User: What chemical problem does a binder face on this PRC-barrel domain-containing protein from the Terrabacteria group? I have the target, possibly a single domain, and a 70-residue minibinder.

Target: MANVATASLVRLGKEKDLKLADSDQDIRGFKVLDKEGAEIAQVEDLLFDESEKKVRFLMVGSGGHGPAKIGKKKKSLIPVDAIAAIDQKTVTVDQSGADIIGAPDYDPEIVEVPKEYWDRVYGWYGYYPYWGPYYRYPHWGYWSPYTRP

Starting binder: QEEELSEEQEEEFDEIMEEYKKEFKRIRKEYRERKEESGGDSEEAEELFLREIEELEERLEYKMKELLQQ

Structure prediction before any mutation:
């Protein structure tokens, strides 16, 4: 169920004792490119699933000074399933810029995120949710972020 | 234990998931078109979208159960 699977999500940047096992897997600060190579956003944080030790979402914002005019108050979540490539300080996602811009807003200051929000994010992008029985964690051989046990 | 999808089954799994993504894009495009035709405020478009997504997810489950029973 979505509410159980998402109860263990934490922002990596808010957890002082939580570090990625390999700092080369830390993509915070990377530019986010849409599927056509246009800069849309910047990775501002990662949402980490403590129960399964997996990064589940990129938290992105207009922290980059690219084409987006959204202020620093507006954030969005992109499931890691959208990642098509990570290269040279960039993360390319397999989504159009319009789809990324139109995605549901994420408010990182809300203590309890409504349960239906997570379904809306996955439904917006069209990815199979990580709590589904057929889910496979994305794999491209070079990015496998986890924390040390 | 289940190291066990054959290479052919793995390819079929990937095709099923790719079809899911393509169908989702179509449904979302049609939803956006209905919203534009309605001036951006249509409960009927919202309800149709949710119904079509639910049906898509049911088709996915059916195809996957069929594949994994082979």
């Amino acid at each position: 169920m979505a509410n159980v699977a998402t109860a263990s999500l934490v922002r990596l940047g808010k957890e002082k004792d939580l570090k990625l096992a390999d700092s080369d897997q830390d993509i915070r600060g990377f530019k986010v490119l849409d599927k056509e190579g246009a800069e849309i956003a910047q990775v501002e944080d990662l949402l980490f699933d403590e129960s399964e030790k997996k990064v589940r979402f990129l938290m992105v914002g207009s922290g980059g000074h690219g084409p987006a005019k959204i202020g620093k108050k507006k954030k969005s979540l992109i499931p890691v399933d959208a990642i098509a490539a990570i290269d040279q300080k960039t993360v390319t996602v397999d989504q159009s810029g319009a789809d990324i811009i139109g995605a549901p807003d994420y408010d990182p200051e809300i203590v309890e995120v409504p349960k239906e929000y997570w379904d809306r994010v996955y439904g917006w992008y069209g990815y199979y949710p990580y709590w589904g029985p057929y889910y496979r964690y994305p794999h491209w051989g070079y990015w496998s972020p986890y924390t040390r046990p | 234990q289940e190291e066990e999808l054959s290479e052919e089954q793995e390819e079929e799994f990937d095709e099923i998931m790719e079809e899911y993504k393509k169908e989702f894009k179509r449904i979302r495009k049609e939803y956006r078109e209905r919203k534009e035709e309605s001036g951006g405020d249509s409960e009927e478009a919202e309800e149709l979208f949710l119904r079509e997504i639910e049906e898509l997810e049911e088709r996915l489950e059916y195809k996957m159960k069929e594949l994994l029973q082979q």

Reply: The site is rich in tyrosine and tryptophan, much of it in loops, so the binder must cover broad rings while satisfying nearby charges and exposed backbone. Its two helices start with F13, M17, F24, L60, M64 and L68 against this surface. Binder E10 pairs with target R136, and binder R28 and R32 with target D99. All structures and effects here are computed predictions, and real binding may differ.

User: Does F13->L, in the first helix, weaken or strengthen binding?

Reply: It weakens it, by prediction. Binder F13 lies against target Y134 and R136, and with leucine the complex has no reliable placement. Leucine is still hydrophobic, but probably cannot replace a flat ring against tyrosine and arginine.

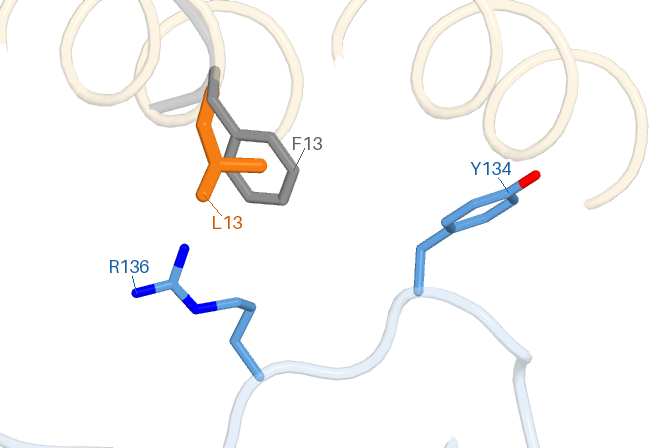
F13->L beside target Y134 and R136, with the old side chain gray, the new one orange and target residues blue. These views use one predicted model apiece and draw its polar contacts as dashes; some don't hold up in repeat predictions, and the text doesn't count them.

User: Would the binder bind better or worse with L60->N and L68->F in the second helix?

Reply: Worse, the prediction says. Binder L60 originally covers target Y128, and L68 covers target Y134; their replacements cannot be placed with confidence. Asparagine may be too polar or phenylalanine too bulky, but the effects cannot be separated.

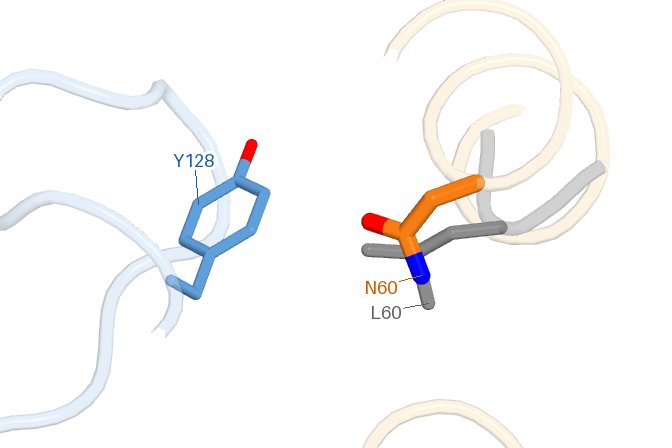
L60->N with target Y128.

User: I'm worried F13->H might wreck binding. Should I be?

Reply: Yes, binding is predicted to worsen, and the pose becomes uncertain. Histidine keeps a ring, but a smaller, more polar one that may cover target Y134 and R136 less well.

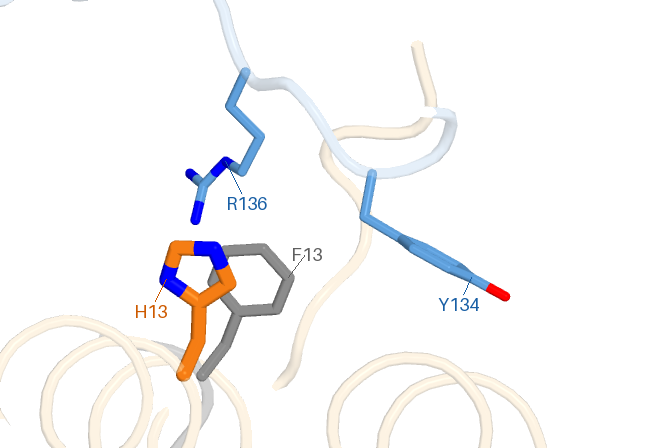
F13->H beside target Y134 and R136.

User: What does F13->S do to binding?

Reply: It is expected to weaken it. No dependable pose emerges, and tiny serine presumably leaves bare the parts of target Y134 and R136 that phenylalanine covers.

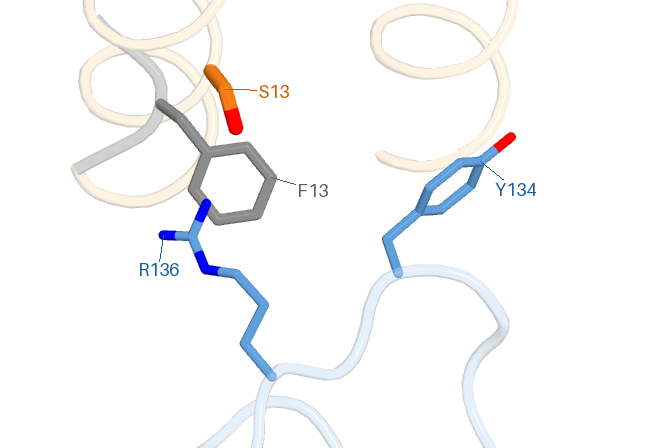
F13->S near target Y134 and R136.

User: Is binding better or worse after F13->Y?

Reply: Better, as modelled, making this the best design so far. Tyrosine keeps the packing on target R136 and adds hydrogen bonds to the backbone of target Y134 and R136, while binder L5 also settles against that arginine. The likely advantage is a full-sized ring with a polar tip.

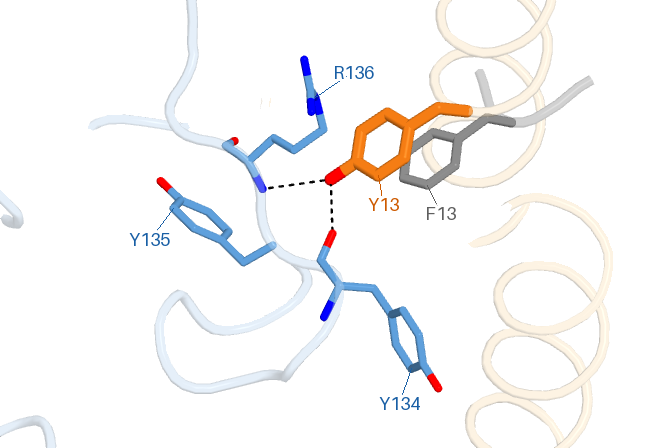
F13->Y with target Y134, Y135 and R136.

User: Should I worry about following that with Y13->N?

Reply: Yes, predicted binding falls sharply, with no trustworthy pose. Asparagine can hydrogen bond, but it probably lacks the reach to the target backbone and has no ring to lay on target R136. Y13 stays.

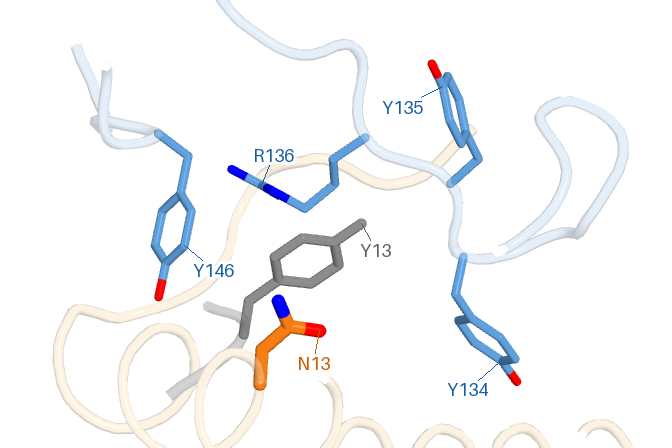
Y13->N among target Y134, Y135, R136 and Y146.

User: Does E2->D, in the binder's N-terminal loop, weaken or strengthen binding?

Reply: Neither; the prediction is steady. Glutamate rests on target R136, whereas the shorter aspartate only grazes it, so that contact seems to matter little. E2 is retained.

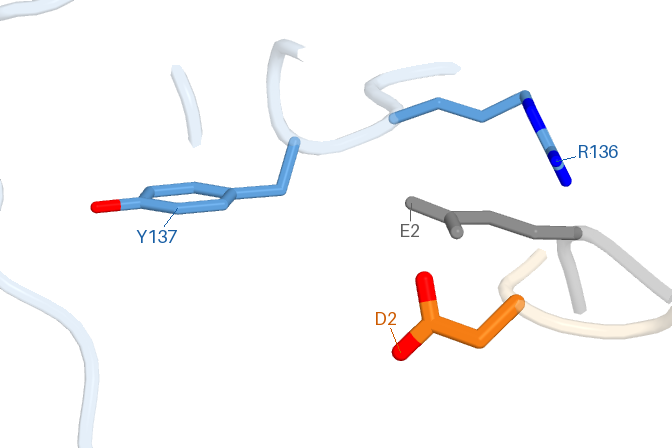
E2->D near target R136 and Y137.

User: Would it bind better or worse with F24->Q in the first helix and E61->K in the second?

Reply: Much worse, according to the prediction, and the arrangement is unresolved. Binder F24 lies over target G123 and G126, and E61 against target Y134. A polar amide may suit the glycine patch poorly, or the charge reversal may hurt; either could be responsible.

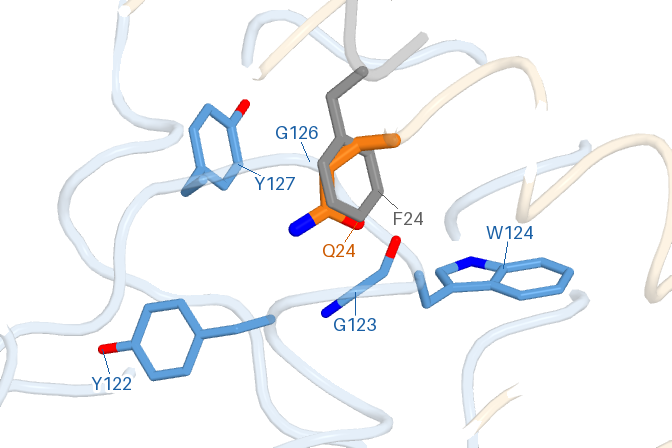
F24->Q with target Y122, G123, W124, G126 and Y127.

User: Is there a risk in L5->Q together with E61->S?

Reply: Yes, binding is expected to decline. Binder loop residue L5 leans on target R136 and binder E61 on target Y134, but the new contacts are too uncertain to read. Lost packing at either place could explain it.

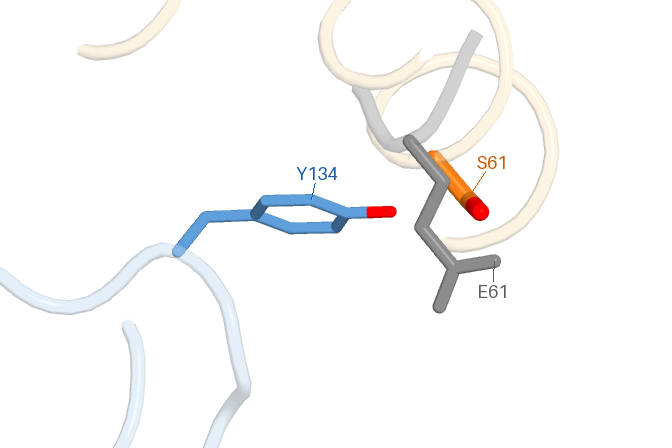
E61->S beside target Y134.

User: Do E2->D and M64->L together shift binding either way?

Reply: No, computed binding holds level. Binder D2 lets go of the target, while L64, in the second helix, covers target Y134 as methionine does. Binder E61 gains a hydrogen bond and packing with target Y128, and K65 meets target Y134, without net benefit. Since E2->D alone is neutral, leucine seems an adequate substitute, though neither change is kept.

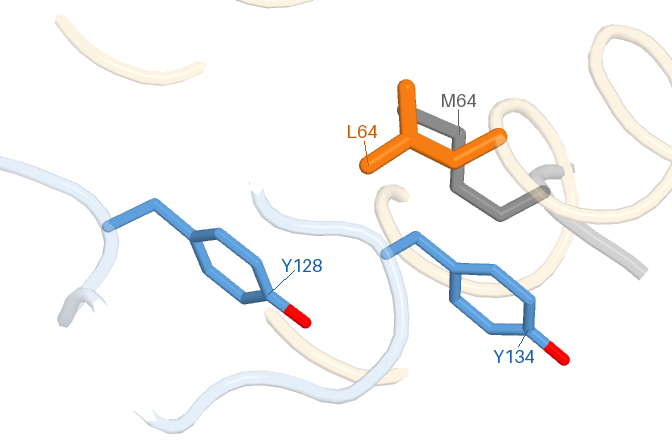
M64->L with target Y128 and Y134.

User: Would the binder bind better or worse after E3->F, in the N-terminal loop?

Reply: Better, by prediction, and F3 joins Y13 in the best design so far. Glutamate has no lasting contact, whereas phenylalanine packs against target Y134 and R136. Both offer flat surfaces, which probably favor an added ring.

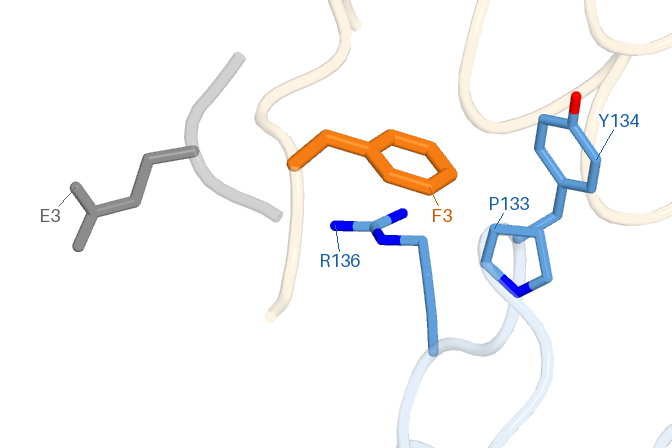
E3->F near target P133, Y134 and R136, with the old binder laid onto the new pose.

User: I'm worried about D14->L and K21->H, both in the first helix. Should I be?

Reply: No, they should enhance binding greatly in the model, and both carry forward. Binder D14 has no stable partner, but leucine reaches target W143, P145 and R148, whose rings and aliphatic stretches suit a hydrophobic neighbor. Binder K21 pairs with target D94 and touches target Y127. Histidine gives up that salt bridge, hydrogen bonds to the target G126 backbone and nestles against target G126, Y127 and Y146.

Binder M17 also gains target P145, and binder E18 forms a salt bridge with target R148. The broader interface plausibly explains the gain, though neither substitution can claim it alone.

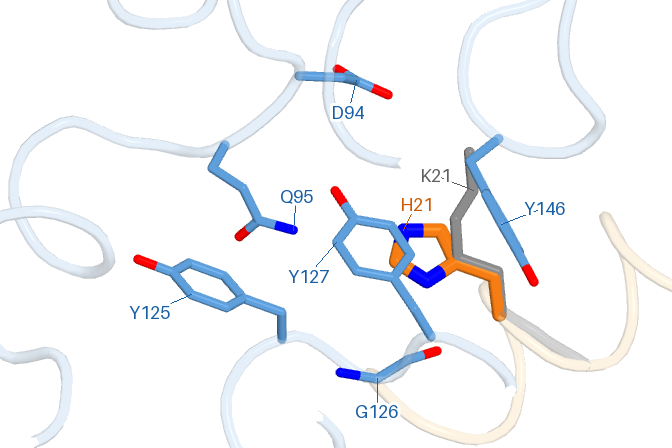
K21->H among target D94, Q95, Y125, G126, Y127 and Y146.

User: Does the pair K25->L and E61->D weaken or strengthen binding?

Reply: It strengthens predicted binding, and both enter the best design so far. In the first helix, K25 sits near target K35, another positive charge; leucine removes that pairing and just brushes target Y125. Binder D61 keeps glutamate's packing on target Y134 and adds a hydrogen bond to it. Less repulsion, the new bond or both may help.

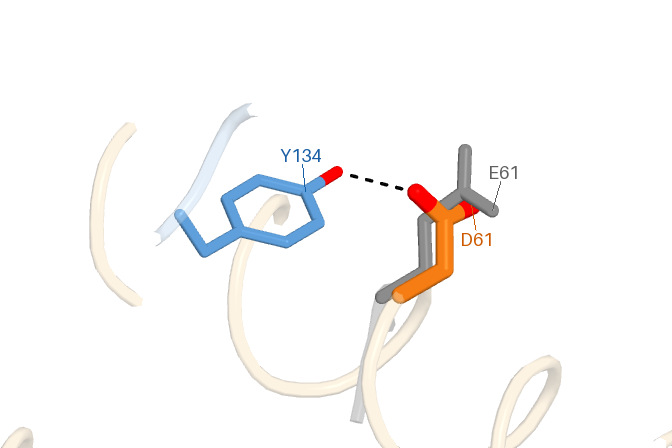
E61->D beside target Y134.

User: Would the binder do better or worse with F24->A?

Reply: Better, the model suggests, so alanine stays. Phenylalanine spans target G123 and G126, while alanine touches only G126. Elsewhere, binder Y13 gains target P145, M17 gains target Y146, and Y20 gains target Y127, while binder E2 and L5 release target R136 and E2 loses a backbone hydrogen bond to target Y137.

Glycines allow close approach, so a small nonpolar group may let the helix seat better. Glutamine, in the earlier paired design, is both longer and polar.

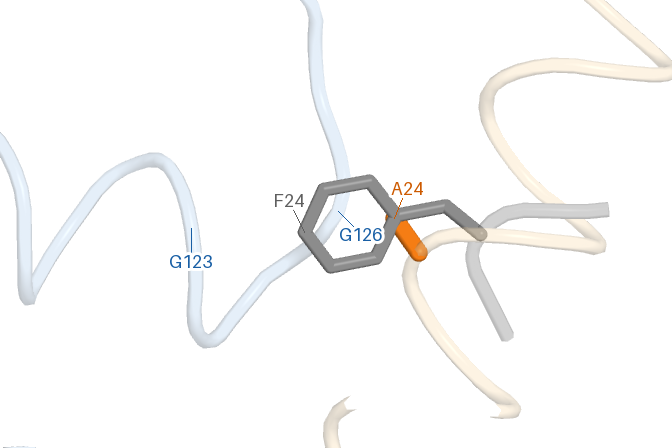
F24->A over target G123 and G126.

User: Could H21->R with E46->D damage binding?

Reply: Yes, it is predicted to suffer. Binder R21 restores the salt bridge to target D94 and hydrogen bonds to target Y127, but loses histidine's G126 backbone bond and Y146 packing. In the second helix, D46 keeps the salt bridge to target R120 without glutamate's packing. Binder Y13 bonds to the target Y134 backbone, yet Y13 and M17 leave target P145, and L14 leaves target R148. The lost packing may outweigh the polar gains, though neither substitution can be singled out.

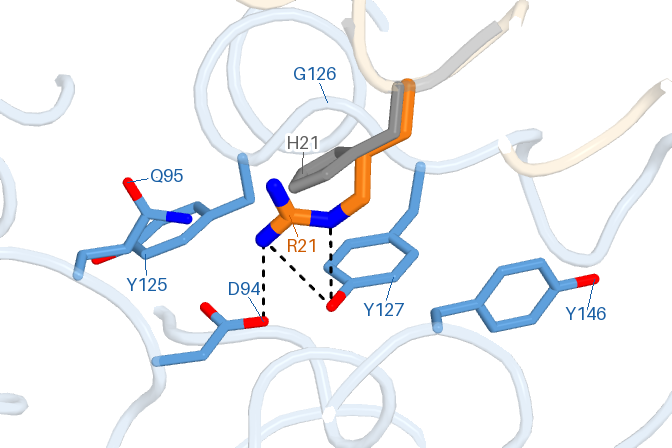
H21->R among target D94, Q95, Y125, G126, Y127 and Y146.

User: Do Y20->K in the first helix and K65->R in the second weaken or strengthen binding?

Reply: They weaken modelled binding severely. Binder Y20 lies on target Y127 and Y128; lysine contacts G126 and Y127 instead. Binder H21 and A24 lose their hold on target G126, and gains by binder Y13 at the target Y134 backbone and F49 at target W124 do not compensate. Either residue at binder position 65 only skims target Y134, so the lost ring is the likelier cause, though it is not isolated.

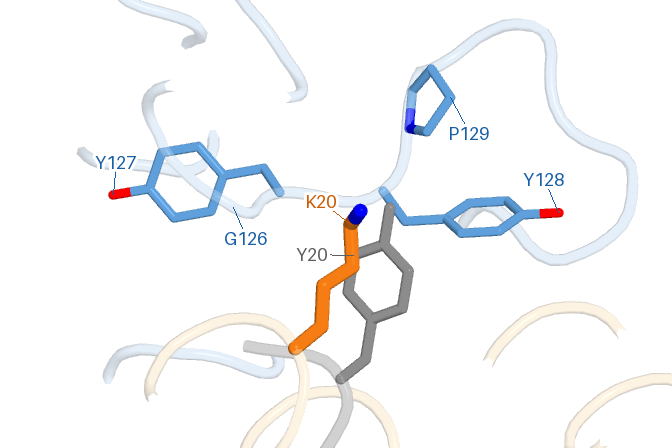
Y20->K with target G126, Y127, Y128 and P129.

User: Is binding better or worse after F3->Y?

Reply: Neither, it should be similar by prediction, so F3 remains. Both rings pack on target Y134 and R136, and tyrosine adds a hydrogen bond to the Y134 backbone. That bond may merely repay the cost of taking the hydroxyl out of water.

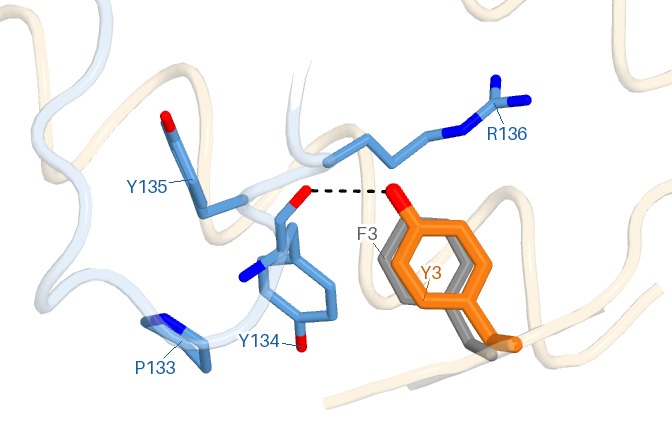
F3->Y near target P133, Y134, Y135 and R136.

User: Should Y20->M worry me?

Reply: Yes, binding is expected to worsen. Methionine still touches target Y127 and Y128 and adds target Y146, while binder E46 stops packing on target R120. The contacts alone do not clearly explain the drop, but a rigid ring may fit these tyrosines better than a flexible chain, consistent with the lysine design.

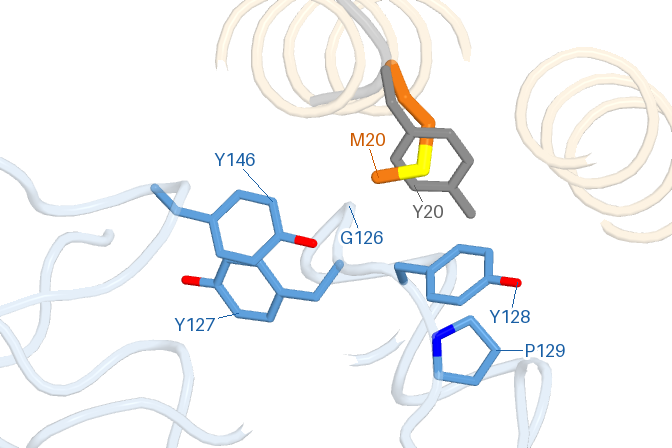
Y20->M among target G126, Y127, Y128, P129 and Y146.

User: Which design is best overall?

Reply: The one combining E3->F, F13->Y, D14->L, K21->H, F24->A, K25->L and E61->D. It is predicted to bind far better than the start, with a confidently modelled interface.

Final binder: QEFELSEEQEEEYLEIMEEYHKEALRIRKEYRERKEESGGDSEEAEELFLREIEELEERLDYKMKELLQQ

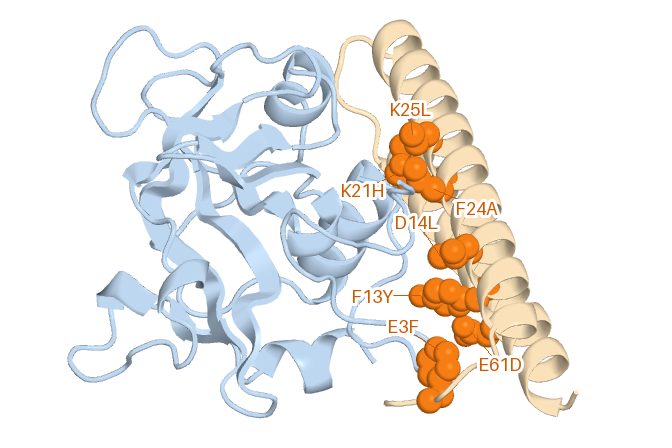
The whole final complex, with the target pale blue, the binder pale orange and side chains that differ from the start as orange spheres.

User: So what does this target want from a binder?

Reply: The predictions favor large aromatic rings at binder position 3, against target Y134 and R136, at 13, against target R136 and P145, and at 20, against target Y127 and Y128. Tyrosine does best at 13, although its backbone hydrogen bonds are absent from the final model. Small alanine suits position 24 over target G126. Hydrophobic L14 near target P145 is favored together with H21 at the G126 backbone, and uncharged L25 together with D61, which finally hydrogen bonds to target Y128.

Binder M17, L60, M64 and L68 supply hydrophobic cover for the target's tyrosines. Salt bridges join binder E10 to target R136, R28 and R32 to target D99, and E46 to target R120, though none is tested alone.

The predictions argue against smaller or nonaromatic residues at 13, flexible chains at 20, bulk at 24 and, more tentatively, positive charge near target K35 or trading close packing for an extra salt bridge.